A binder to the aldehyde-activating protein of Alphaproteobacteria faces a mixed chemical problem. The site combines strands, loops and a helical stretch, with aromatic and aliphatic side chains lying among charged and polar groups. The binder must cover the oily surfaces while supplying partners for any polar groups it takes out of water. All structures and binding outcomes described here were predicted by computation, and none came from an assay.

Target sequence: MTKMHTASCKCGRVSFEIELDSYNVGICHCSDCQKISGSHFANIYHKDEIKFQGAEFITVYDSSDWAKRAFCGVCGSNLYYKFKQAEGYSLAAGLFDDQRDFTLQTQLFVDKKPAYLNIANVTEDMTEAEIRAKYNF

Starting nanobody sequence: EVQLVESGGGLVQPGRSLTLSCAASGSISDTNLSGWYRQAPGKQRELVAAIAGSRTSYADSVKGRFTISRDNAKNSIYLQMNSLRPEDTALYYCARNNIGFVQTNYWGQGTQVTVSS

Predicted starting complex, target first:
Amino acid sequence: MTKMHTASCKCGRVSFEIELDSYNVGICHCSDCQKISGSHFANIYHKDEIKFQGAEFITVYDSSDWAKRAFCGVCGSNLYYKFKQAEGYSLAAGLFDDQRDFTLQTQLFVDKKPAYLNIANVTEDMTEAEIRAKYNF
Amino acid sequence: EVQLVESGGGLVQPGRSLTLSCAASGSISDTNLSGWYRQAPGKQRELVAAIAGSRTSYADSVKGRFTISRDNAKNSIYLQMNSLRPEDTALYYCARNNIGFVQTNYWGQGTQVTVSS
């Protein structure tokens, strides 16, 4: 669980390399994720600060009182969601070059999942109310 | 700090059974996602079984033979391994995870299971 993982946006201008201590992929179904990603947001969590190559191409969107989101300003690739009350990043899983060990294990805002979508994986799920209670917002 | 300690591994003959245990030393009361992983020499670590609330899932290679369970009162998860095969030989790790916007992952040190005649 300590190998280096490489990731980049579609155009390659933004990239990074990190160690992942977990390969758990989570899905967020909240309305903001759906509008920004065009569908649910599949992500992998990284607890530490990231040194981005091409950081000048990153556009940060202050999407709410509790969240920041980032994308490549050139190609539009979704990069991350960041909860303001914490240090870590929810990184778009699709950015990673090698996803073979990733497993889908969690879903957030499951009460917001659109009816056309069913996820077959066994996941731990949280509703909006449960998330708001956990983080007091 | 919180530690996860696996136990119950050992050397067994094919067709026999083992029960692995994973106990937490410390408070991790907000970890609902738990699993067992294994790693054979020269191979990648693979998910064997997971439990999330009352729901369970298994790797295809162990379905029908292995059962994961959780005892919240003892802060423990278990893996019942029946009909063991030589290809089940591996170092077995438990993991427990806090979920949400912030994730904390706890890993054990591993317990060896060796299945040979």

In the starting model, the binder's CDR3 placed Phe101 among target residues including Tyr81, Phe83, Leu108 and Tyr135, while CDR1 and CDR2 met the target segment from Val122 to Asp125. Each variant was made from, and compared with, the working design, meaning the highest-ranked sequence up to that point. Replaced residues always belong to the binder.

V102L lengthened a CDR3 valine whose backbone hydrogen-bonded to target Tyr135. The variant ranked far lower and was set aside. It could not be placed reliably on the target, so the cause is uncertain, although valine's β-branching may have helped to shape the loop.

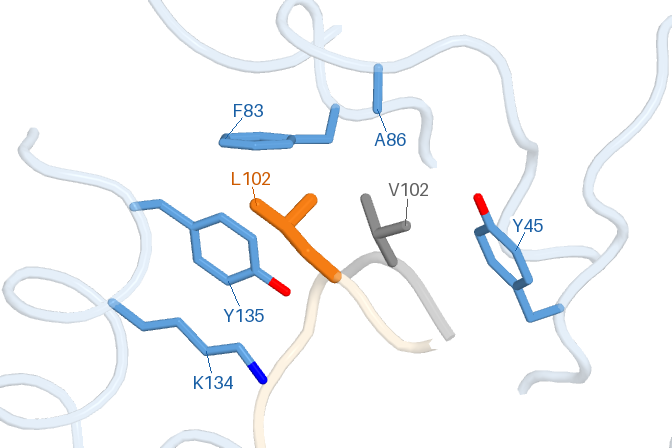
V102L is overlaid on the earlier pose, with the old side chain gray, the new one orange, and target residues including Tyr45, Phe83 and Tyr135 blue. These views use one predicted model apiece and draw its polar contacts as dashes; the text follows the consensus of the predictions, so the two can differ.

T31K/L33F changed two CDR1 residues: Thr31 had no steady contact, and Leu33 rested against target Gln105. The pair was predicted to boost binding and entered the working design. Lys31 formed a salt bridge with target Glu130, while Phe33 covered target Gln105 and Val122 and bonded through its backbone to Glu124. Binder Tyr37 and Asn97 also gained hydrogen bonds to Gln105. Charge pairing and broader packing may both have contributed.

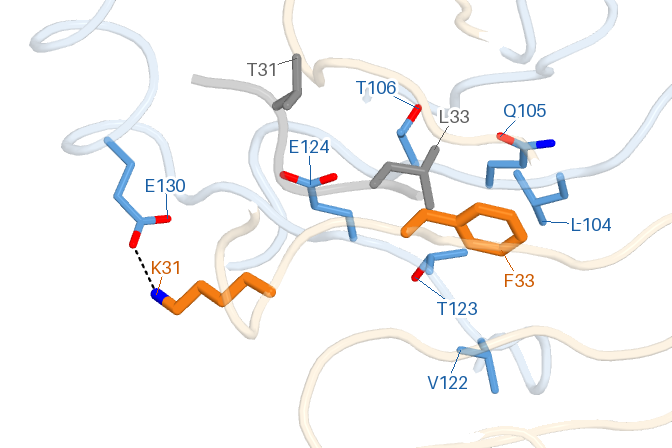
T31K/L33F is shown with target Gln105, Val122, Glu124 and Glu130.

I99V/V102G trimmed CDR3, where Ile99 lay against target Thr106, Leu108 and Glu124 through Met126, and Val102 now also touched target Tyr45. This variant underperformed in silico. Val99 no longer reached Leu108 or Asp125, and Gly102 only grazed Tyr45 and lacked the bond to Tyr135. Reduced packing or a more flexible loop could explain the decline.

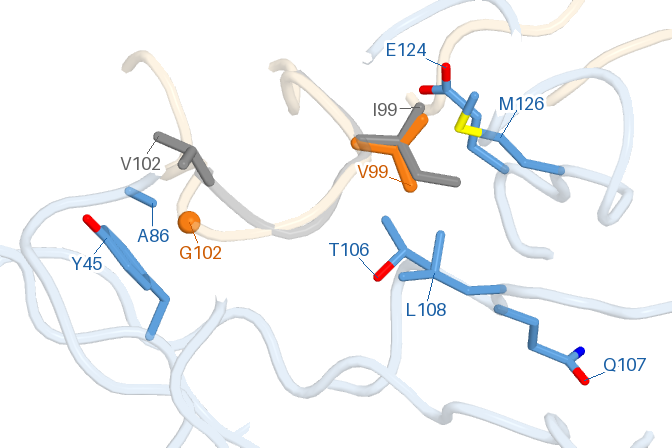
I99V/V102G appears beside target Tyr45, Thr106, Leu108 and Met126.

R55Y/I99M combined a methionine at position 99 with replacement of a CDR2 arginine, which touched target Val122, bonded to the Thr123 backbone and paired with Asp125. Predicted binding diminished sharply. No dependable complex emerged, and this pair alone could not show which replacement was responsible.

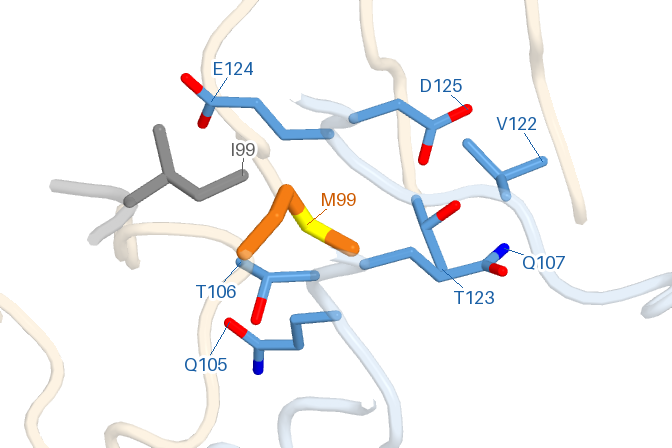
I99M is superimposed on the earlier pose near target Thr106, Glu124 and Asp125.

Q103Y put an aromatic ring in place of a CDR3 glutamine that leaned on target Tyr45. It ranked lower, even though Tyr103 hydrogen-bonded to target Asn24 and contacted Asn24, Tyr45 and Thr106. The contacts did not explain the loss.

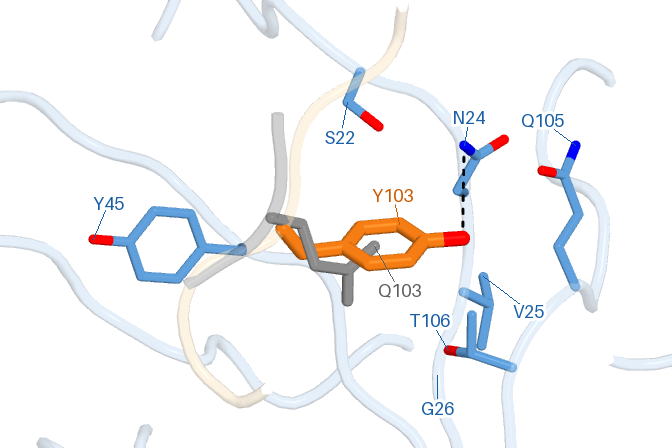
Q103Y is drawn with target Asn24, Tyr45 and Thr106.

F33I/I99S removed the ring that covered target Gln105 and Val122, along with the isoleucine lying on target Thr106 and Met126. The variant underperformed badly in silico and had no well-defined pose. Shrinking two hydrophobic side chains at once may have left too little surface to bury.

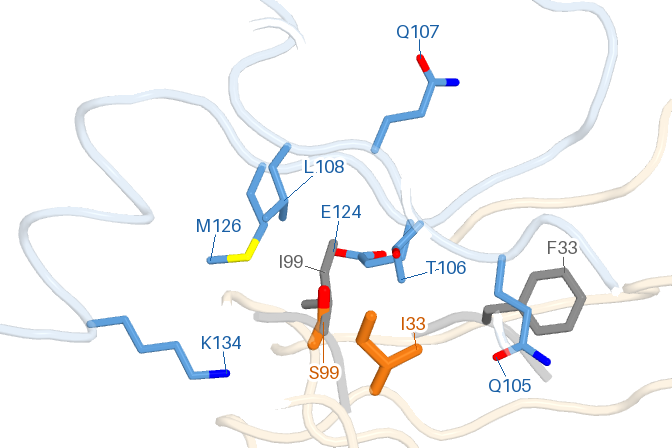
F33I/I99S is shown with target Gln105, Thr106, Glu124 and Met126.

A52Y enlarged a CDR2 alanine that only brushed target Val122, Thr123 and Glu124. The result ranked far lower, with no reliable placement. The alanine probably sat too close to this segment to leave room for a ring, so light contact need not mean spare space.

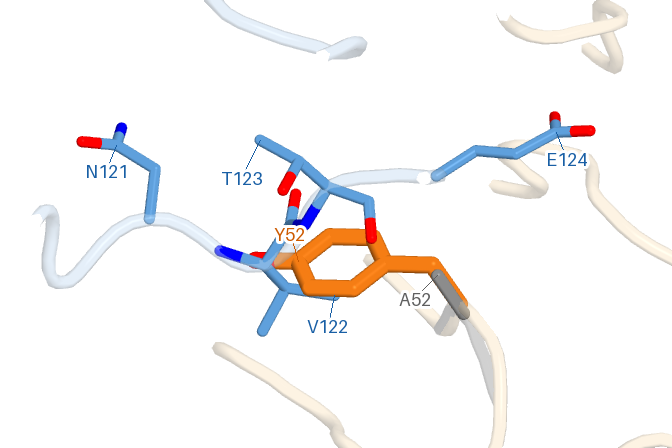
A52Y is overlaid on the earlier pose beside target Asn121 through Glu124.

A52Y/G100R paired that tyrosine with replacement of a CDR3 glycine in glancing contact with target Leu108, Lys134 and Tyr135. It was predicted to diminish binding greatly, and the pose was unresolved. Because A52Y alone had done likewise, the effect of the arginine remained unknown.

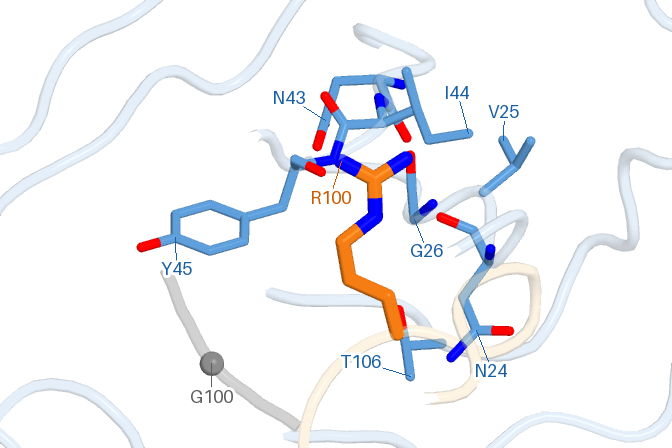
G100R is set on the earlier pose near target Asn24, Tyr45 and Thr106.

K31E reversed the charge of the CDR1 lysine paired with target Glu130. The variant ranked lower, and lysine stayed. Glu31 made no salt bridge and scarcely reached target Glu124, while binder Asn32 and Phe33 lost their hydrogen bonds to that residue. This acidic part of the target probably repelled another carboxylate.

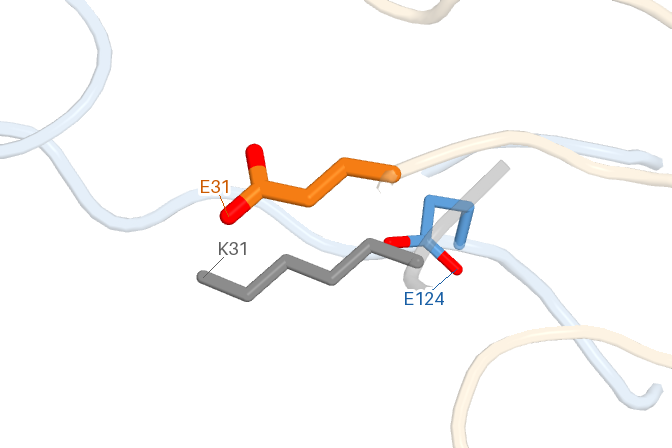
K31E appears near target Glu124, with the earlier binder laid onto the new pose.

A52Y/N105T altered the alanine beside target Val122 through Glu124 and a CDR3 asparagine that touched target Ser22. In silico it underperformed by a wide margin, giving no trustworthy complex. Tyr52 was a sufficient explanation, so little could be inferred about Thr105.

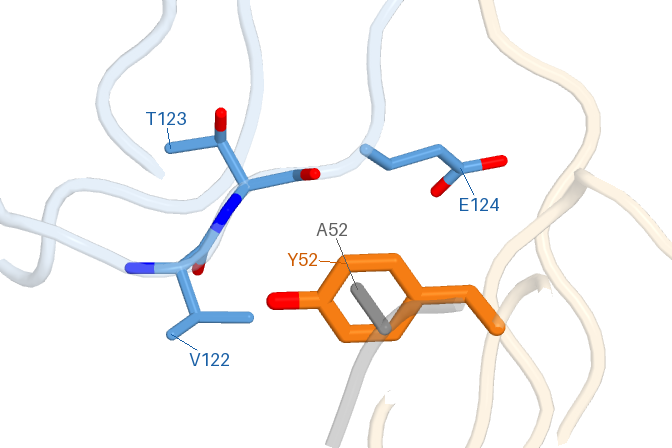
A52Y is shown with target Val122, Thr123 and Glu124.

S34M replaced a CDR1 serine that had no lasting contact with the target. It outperformed the working design in silico and was carried forward. Met34 made no steady contact either, so the interface offered no explanation. This position usually faces the core of an antibody domain, where methionine might support the CDR1 loop.

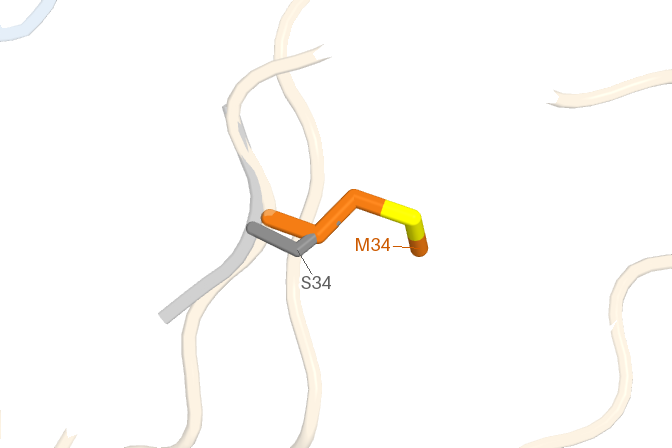
S34M is shown with no target residue near enough to draw.

F33N/N98Y exchanged the phenylalanine on target Gln105 and Val122 for an amide, and the CDR3 asparagine bonded to target Lys134 for a ring. The variant ranked far lower and lacked a credible pose. Lost packing, a lost hydrogen bond or crowding could each have been responsible.

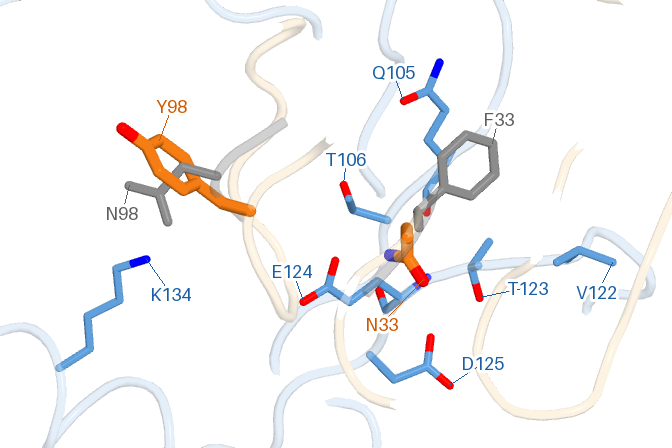
F33N/N98Y is overlaid on the earlier pose with target Gln105, Val122 and Lys134.

R55Y was then made alone. In the current working design, Arg55 lay on target Val122 and hydrogen-bonded to the backbone of Ala120 and Asn121. The replacement was predicted to diminish binding severely, and no reliable pose resulted. A rigid phenol probably could not reproduce arginine's flexible reach and multiple hydrogen-bond donors. This replacement could therefore account for the earlier R55Y/I99M result.

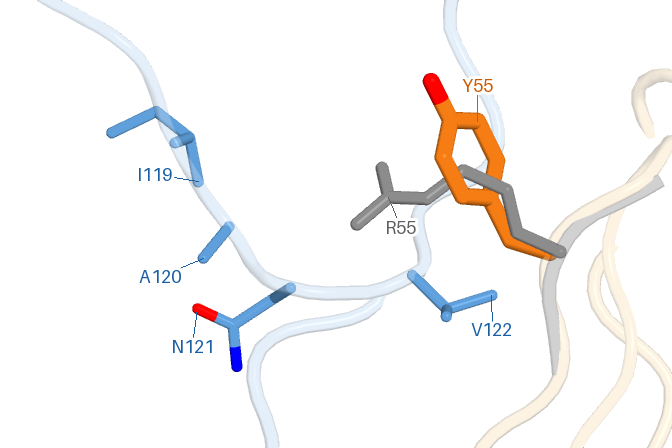
R55Y is superimposed on the earlier pose beside target Ile119 through Val122.

N32W/I99A enlarged a CDR1 asparagine bonded to target Glu124 and shortened the isoleucine spanning target Thr106, Leu108 and Glu124 through Met126. The variant ranked higher and became the working design. Trp32 hardly touched Glu124, while Ala99 retained contact with Thr106, Glu124 and Met126 and its backbone bond to target Lys134. Binder Arg96 gained a salt bridge with Glu124, and binder Asn97 a hydrogen bond to target Asn24. The benefit may have come from this rearrangement of neighbors, but neither replacement could be credited separately.

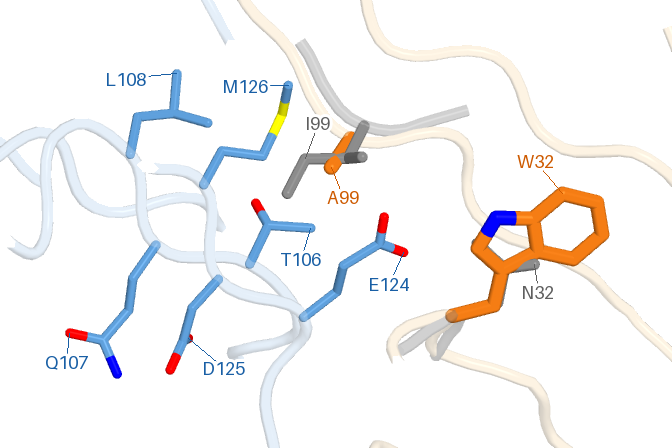
N32W/I99A is drawn with target Thr106, Leu108, Glu124 and Met126.

R96S/V102W removed the CDR3 arginine paired with target Glu124 and enlarged the valine that met target Tyr45 and Tyr135. It underperformed in silico. Ser96 had no steady partner, and Trp102 touched target Tyr45, Phe83 and Tyr135 but lacked the backbone bond. Binder Phe101 also lost target Tyr81. The larger ring apparently did not compensate for the interactions given up.

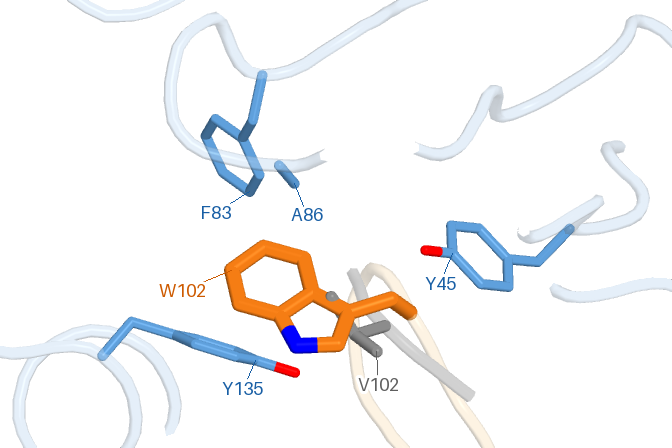
V102W appears among target Tyr45, Phe83, Ala86 and Tyr135.

Q103N shortened the CDR3 glutamine resting on target Tyr45 by one methylene group. The replacement was predicted to boost binding and was kept. Asn103 left Tyr45 and formed hydrogen bonds to target Thr106 and, through its backbone, to target Asn24. Binder Asn97 lost Asn24, and Ala99 lost target Met126. The shorter amide probably fitted these polar partners better than glutamine or tyrosine did.

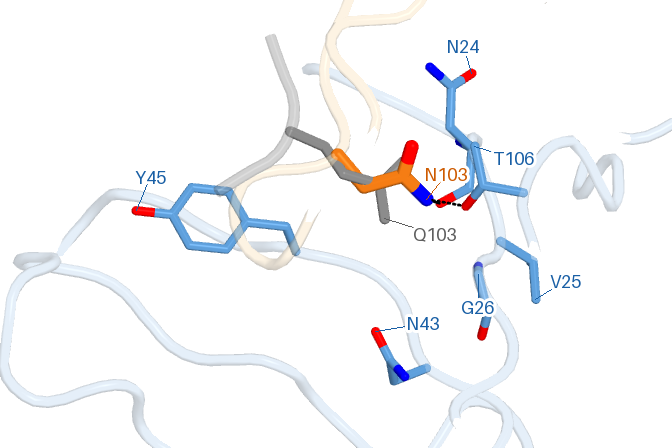
Q103N is shown with target Asn24, Tyr45 and Thr106.

The best design overall carried T31K/N32W/L33F/S34M/I99A/Q103N. It ranked far higher than the start, and its interface was predicted with confidence.

Final sequence: EVQLVESGGGLVQPGRSLTLSCAASGSISDKWFMGWYRQAPGKQRELVAAIAGSRTSYADSVKGRFTISRDNAKNSIYLQMNSLRPEDTALYYCARNNAGFVNTNYWGQGTQVTVSS

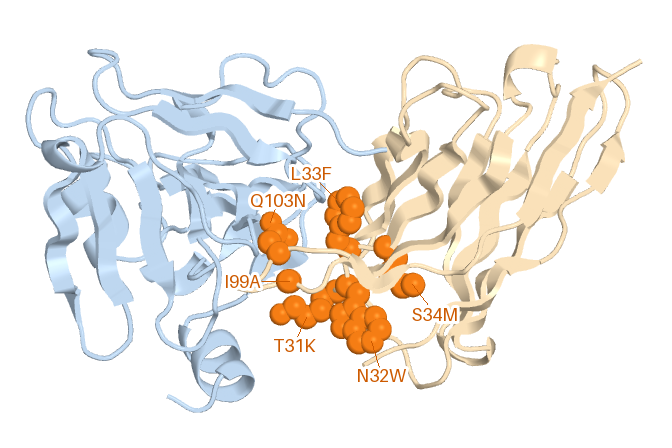
The final complex is shown with the target pale blue, the binder pale orange, and side chains that differ from the start as orange spheres.

The predictions favor a binder that combines aromatic packing with well-placed polar groups. In CDR3, Phe101 occupied the target's hydrophobic cluster, although it was never replaced and its importance is inferred from contacts. Beside it, the preferred residues were valine at 102, with its backbone bonded to target Tyr135, and a short amide at 103. Position 99 did not need bulk, at least when alanine was accompanied by Trp32. Elsewhere, the models favor an aromatic ring at 33 over target Gln105 and Val122, methionine at 34, and arginine at 55 to engage the target backbone. Positive charges at 31 and 96 suited target Glu130 and Glu124, respectively.

The predictions argue most directly against an acid at binder position 31, tyrosine at 52, 55 or 103, and leucine at 102. They also caution against judging a replacement by its contacts alone, since Tyr103 added contacts and ranked lower, whereas Met34 added none and ranked higher.